Scientist: The target is a HicB-like antitoxin domain-containing protein from the Microgenomates group.

Target sequence: MRNKINQILSSNLHALLWREERWYVNECIELQLASQGKTKPEALKNLEEAIELYLEDEKVVPPKGYSDIELHNLSDMHSYA

Starting nanobody sequence: EVQLVESGGGLVQPGGSLTLSCAASGFTLRSGPSAWYRQAPGKKRELVAGIFIGGSTDYMDSVKGRFTISRDNAKNSVYLQMNSLRAEDTAVYYCATYPFRLGKNEEVWGQGTLVTVSS

Predicted complex (target, then binder):
């Protein structure tokens, strides 16, 4: 647990989090790996565990996290009908 | 072959109990959350219970205290223990899971098992 957590922390990975019905869903954008929870903190903790299991099962190190991430709302482009 | 197979459905009287089982093959259930859904005739499919990768659970309000979801990683199976069954619990029950082994959290569904609660 400690070794995989340290690898995750040092890789500077990012999660997007949103609500779907009863659950919070978050996805690590670098790994395209998701998990869920009843609360935001739980979803993030569950995602960390999912990443640890994935890295362990695939026997890989996490990739370097993305830099200069931006979130854009595509409706700001204002479709011109 | 990647597959979820539900079993344990049947006809039961009100107040009775059933245990639903969902066995996974071709992938490991511990790699993602699992859930039981149900769909009654003329109704939308609804989430009944979920168990997250970390082991915590969630239930719809009408089943709390009566249903228990559990996961046995050694048997690669998820279960729904249903007690104090009511007529409104009549539905086809589906298990679903989101394992990362198929790719990055691809959705897998079973074909369903019918539960009928009737006098």

Colleague: All structures and outcomes here are computed predictions, untested by experiment.

Scientist: Numbering sequentially along each chain, the first step is F100P in the binder's CDR3, where phenylalanine rests against target L53, Y54 and D57. Is the variant predicted to bind less or more avidly than the start, our reference?

Colleague: Far less avidly. It has no reliable placement, perhaps because proline cannot cover the surface the aromatic ring does.

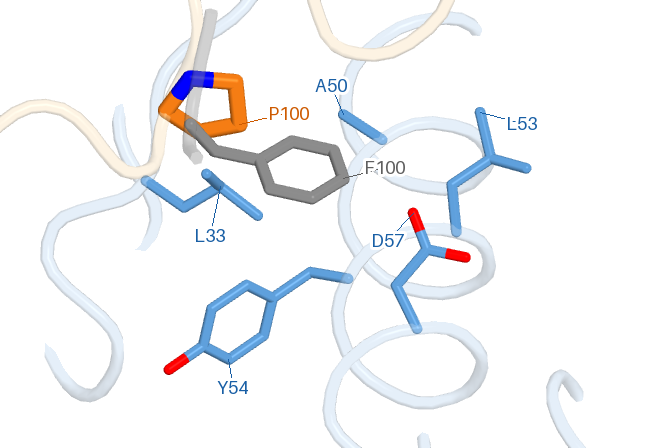
F100P overlaid near target L53, Y54 and D57, with the old side chain gray, the new orange and target residues blue. Here and below, any dashes link polar atoms that lie close in one sampled model; the discussion ignores those that don't recur across predictions.

Scientist: In CDR2, I53 lies against the target helix at N46, A50 and L53. Is predicted binding preserved with I53V?

Colleague: Essentially preserved, and the reference stays. Valine meets target E49 and A50, so a shorter branched hydrophobe seems sufficient.

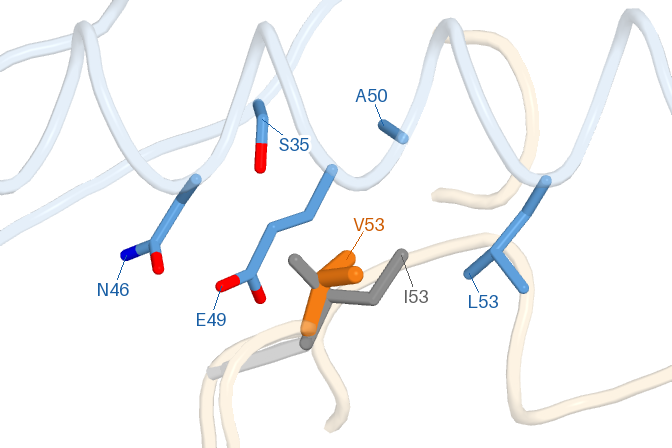
I53V beside target N46, E49, A50 and L53.

Scientist: D58 in CDR2 forms a salt bridge with target R22, hydrogen-bonds to W23 and touches K38. Does D58N outperform the reference in modelled binding?

Colleague: No, it underperforms badly, with no dependable pose. Asparagine is similar in size but neutral, which suggests the charge facing R22 matters.

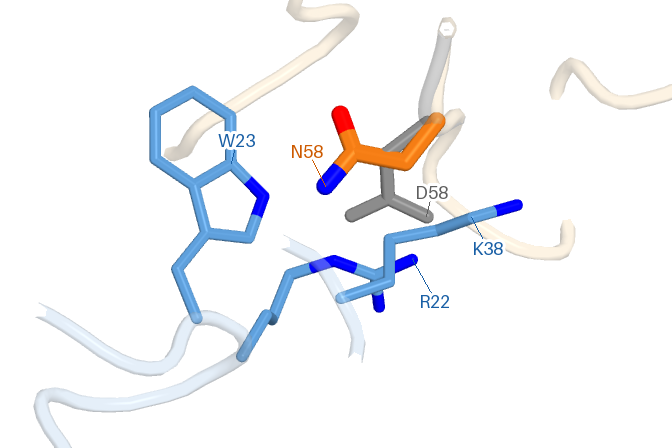
D58N overlaid near target R22, W23 and K38.

Scientist: Back at binder I53, against the target helix, would predicted binding be better or worse after I53Q?

Colleague: Worse, and its placement is uncertain. A polar amide probably suits target A50 and L53 less well.

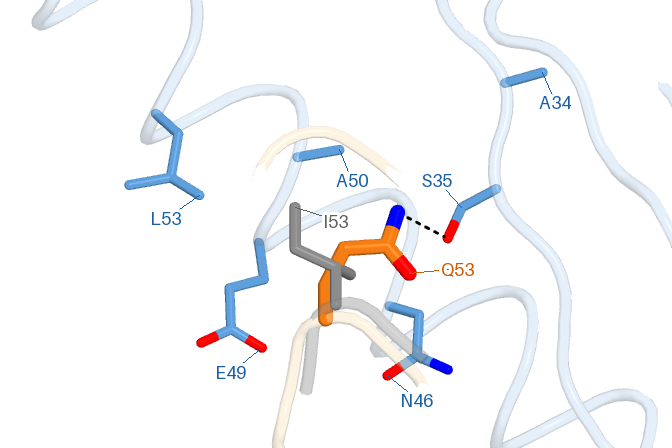
I53Q beside target N46, A50 and L53.

Scientist: G54 in CDR2 only grazes target N46 and E49. Should we expect G54N to bind less or more avidly?

Colleague: Less avidly. No clear pose emerges; the loop may need glycine's small size or backbone freedom.

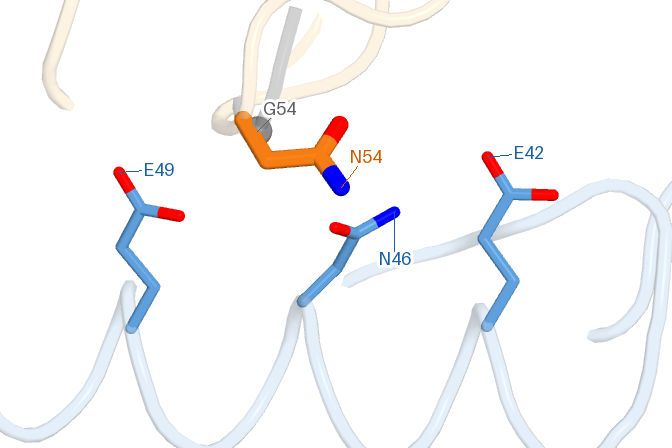
G54N overlaid near target E42, N46 and E49.

Scientist: F52 in CDR2 lies across target W23, Q36, G37 and K38. Does modelled binding survive F52L?

Colleague: No, it is greatly reduced, leaving no trustworthy contacts. Leucine is still hydrophobic, so the flat ring's shape probably counts against these strands.

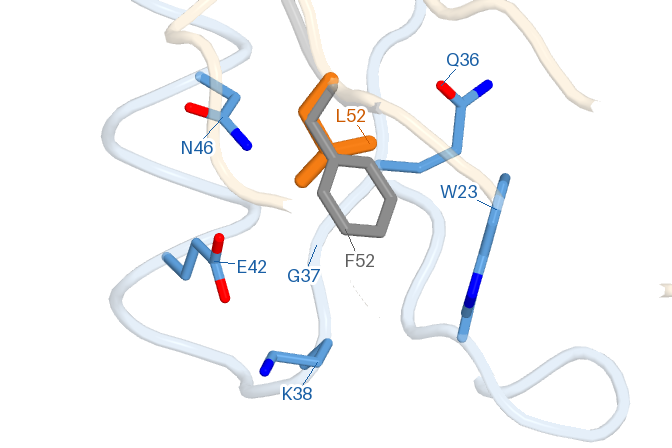
F52L overlaid near target W23, Q36, G37 and K38.

Scientist: This step combines R30Y, F52T and D58F. R30 in CDR1 brushes target L53, while binder F52 and D58 both engage target W23 and K38. Is it predicted to outperform the reference?

Colleague: No, it falls far short, without a settled pose. Losing both ring and salt bridge is a plausible cause, though the replacements cannot be separated.

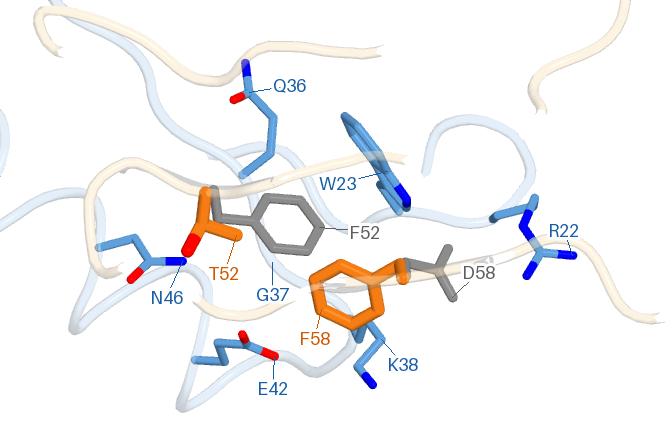
F52T and D58F overlaid near target R22, W23 and K38.

Scientist: Take F100P with N105S and E106N, all in CDR3. Only F100 has steady contacts, around target L53 and Y54. Would computed binding be better or worse?

Colleague: Neither, it should be similar, so the reference stands. P100 touches target L33 and makes a backbone-to-backbone hydrogen bond with A34. Neither S105 nor N106 holds a contact, but one or both may help the loop accommodate proline.

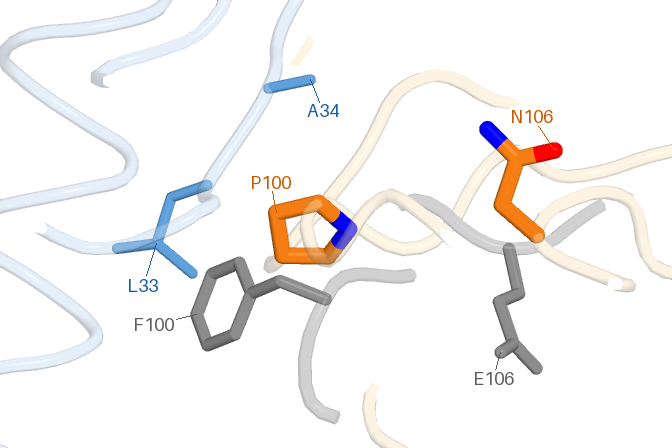
F100P and E106N near target L33 and A34, with the old binder overlaid on the new pose.

Scientist: Now P33N, G50V and K104I. P33 in CDR1 contacts target Q36, G50 in CDR2 skims target W23, and K104 in CDR3 has no steady partner. Is predicted binding less or more avid?

Colleague: About equally avid, so none is kept. Binder N33 hydrogen-bonds to Q36 and V50 presses on W23. Binder F100 gains target A34 and A50, and binder L102 gains target E27, while F52 loses target K38. Gains and losses may cancel.

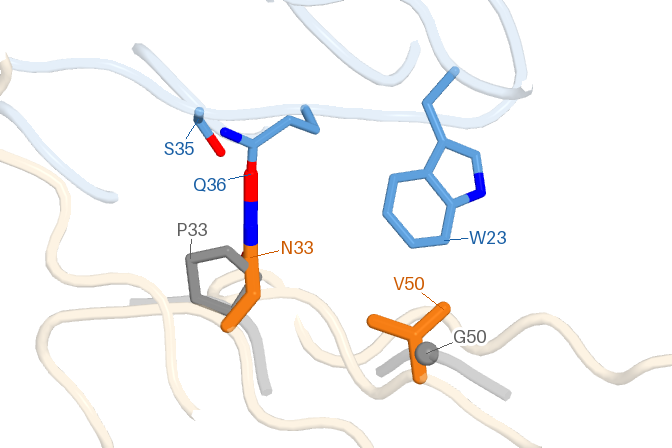
P33N and G50V beside target W23, S35 and Q36.

Scientist: F52Y adds a hydroxyl to the binder's ring over target W23 and G37. Is binding expected to be preserved?

Colleague: No, it drops sharply, with no convincing placement. The site may lack room or a polar partner for that hydroxyl.

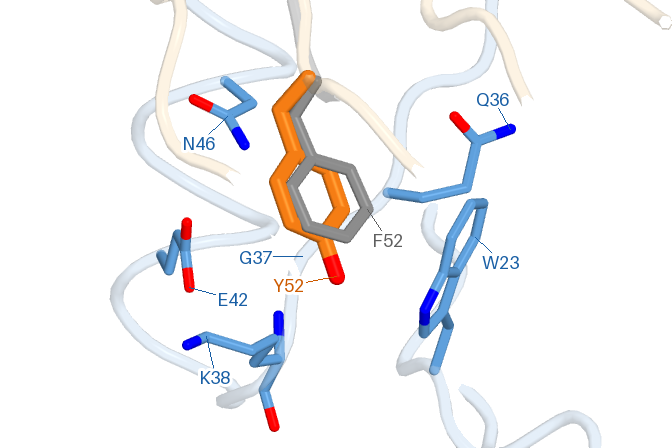
F52Y overlaid near target W23, G37, E42 and N46.

Scientist: Consider R30W, G54N and F100I. The first two positions lightly touch the target helix, and F100 leans on target L53, Y54 and D57. Does this beat the reference in predicted binding?

Colleague: No, it does far worse and cannot be placed reliably. G54N is unfavorable alone, and the other replacements may add to the cost.

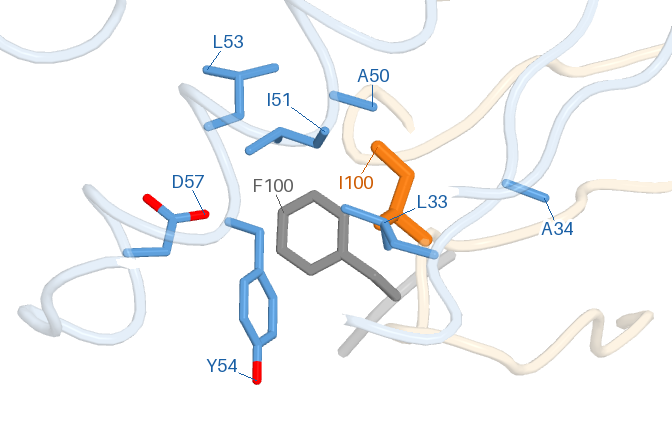
F100I overlaid near target L33, L53, Y54 and D57.

Scientist: Binder P33 sits against target Q36. Would modelled binding be better or worse after P33M?

Colleague: Better, and this becomes the reference. Methionine keeps Q36 and also reaches target W23, while binder R30 settles against target L53. A longer, flexible, nonpolar side chain probably fits well against the tryptophan ring.

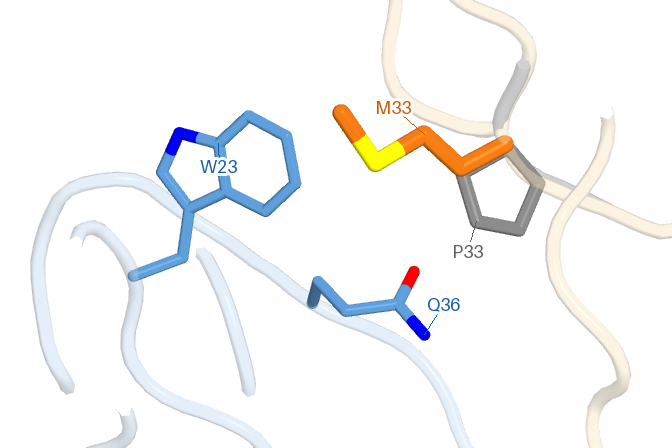
P33M beside target W23 and Q36.

Scientist: With M33 in place, take S31M, G54Y and S56Y. S31 in CDR1 grazes target L53; in CDR2, the G54 backbone hydrogen-bonds to target N46, and S56 to target E42. Should we expect less or more avid binding?

Colleague: Far less avid, with no credible pose. Two bulky rings may crowd the helix and disrupt those bonds, but no single replacement can be blamed.

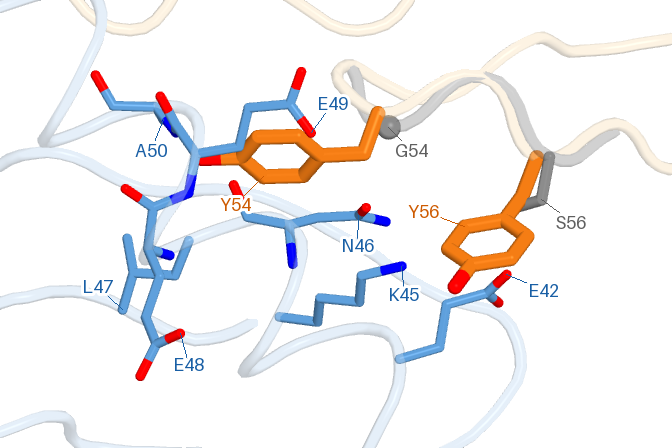
G54Y and S56Y overlaid near target E42, N46 and E49.

Scientist: Binder R30 and I53 contact the target helix, and F52 covers its strands. Is predicted binding preserved with R30L, F52Q and I53L?

Colleague: No, it is much reduced, and the contacts are uncertain. Losing F52 could be enough, judging by its other replacements, though this step does not isolate it.

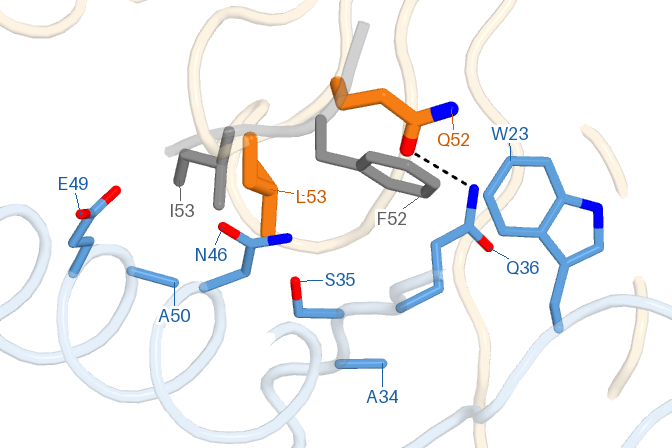
F52Q and I53L beside target W23, Q36, N46 and A50.

Scientist: Binder R30 rests on target L53. Does R30V alone outperform the reference in computed binding?

Colleague: No, they perform alike, so arginine stays. Valine scarcely reaches L53, while binder F100 picks up target Y54, possibly compensating.

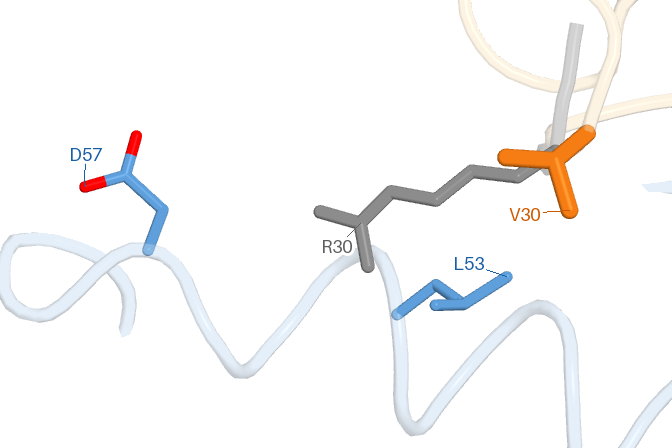
R30V beside target L53 and D57.

Scientist: In the present reference, binder F100 touches target L33 and shares a backbone hydrogen bond with A34. Would predicted binding be better or worse after F100P here?

Colleague: Better, making this the reference. Proline keeps the A34 bond. At the start, the ring lay against target L53 and Y54, and replacing it alone was costly. With M33 present, the loop already meets the strand, and proline's rigidity may steady that arrangement.

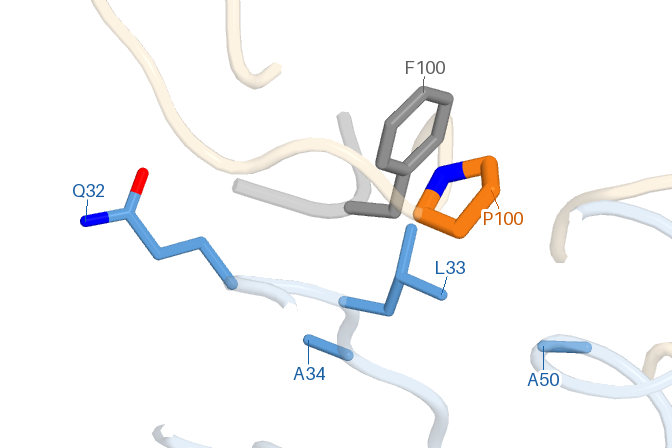
F100P beside target Q32, L33, A34 and A50.

Scientist: Add I53V, with Y98W and R101W in CDR3. Binder I53 contacts target N46, E49 and A50, Y98 brushes target Q36, and R101 hydrogen-bonds to the backbone of target L31. Is the variant expected to bind less or more avidly?

Colleague: More avidly, and all three are kept. V53 retains N46 and E49, W98 still only brushes Q36, and W101 skims target Q32 and L33. Binder S31 and K104 gain target L53 and W18 respectively, while binder L102 loses target E27 and A34. These contacts do not clearly explain the gain, so the credit belongs to the combination.

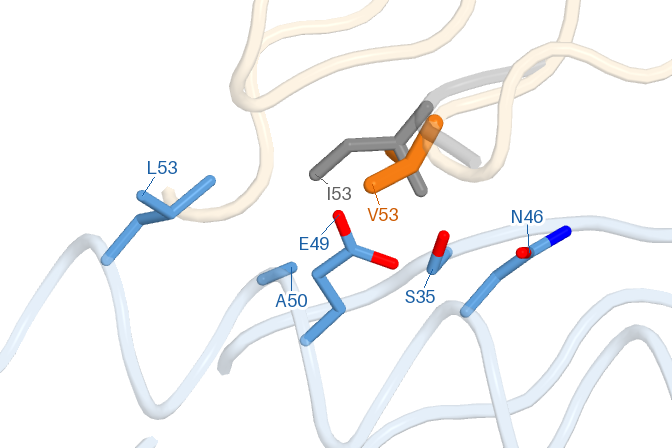
I53V beside target N46, E49 and A50.

Scientist: Which design ranks best overall?

Colleague: The one carrying P33M, I53V, Y98W, F100P and R101W. It is predicted to bind far better than the start, with moderate confidence in its interface.

Its sequence: EVQLVESGGGLVQPGGSLTLSCAASGFTLRSGMSAWYRQAPGKKRELVAGIFVGGSTDYMDSVKGRFTISRDNAKNSVYLQMNSLRAEDTAVYYCATWPPWLGKNEEVWGQGTLVTVSS

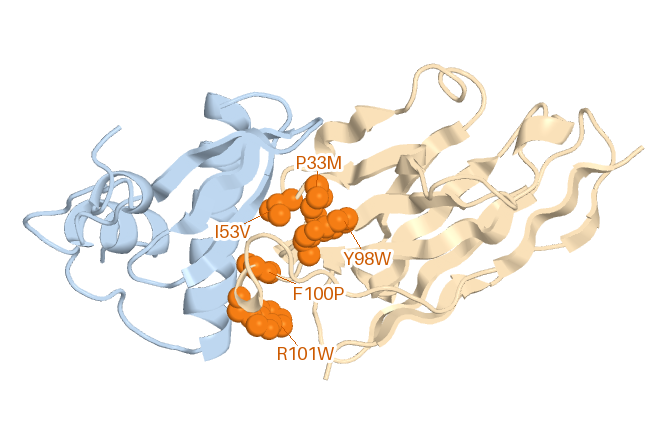
The whole final complex, with the target pale blue, the binder pale orange and side chains differing from the start as orange spheres.

Scientist: So what does this target want from a binder?

Colleague: The predictions favor an interface built on CDR2, with phenylalanine at 52 over the target's strands and negatively charged aspartate at 58 facing target R22. Binder L47, T57 and Y59 add contacts around the same patch. Along the target helix, they favor isoleucine or valine at binder position 53 and glycine at 54, with S56 hydrogen-bonding to target E42.

Methionine at binder position 33 is favored for reaching target W23. Once it is present, so is proline at 100, pairing its backbone with target A34. Binder position 30 tolerates valine as well as arginine.

The predictions argue against neutralizing binder D58, exchanging F52 even for leucine or tyrosine, putting a polar amide at 53 or 54, and probably against crowding 54 and 56 with large rings.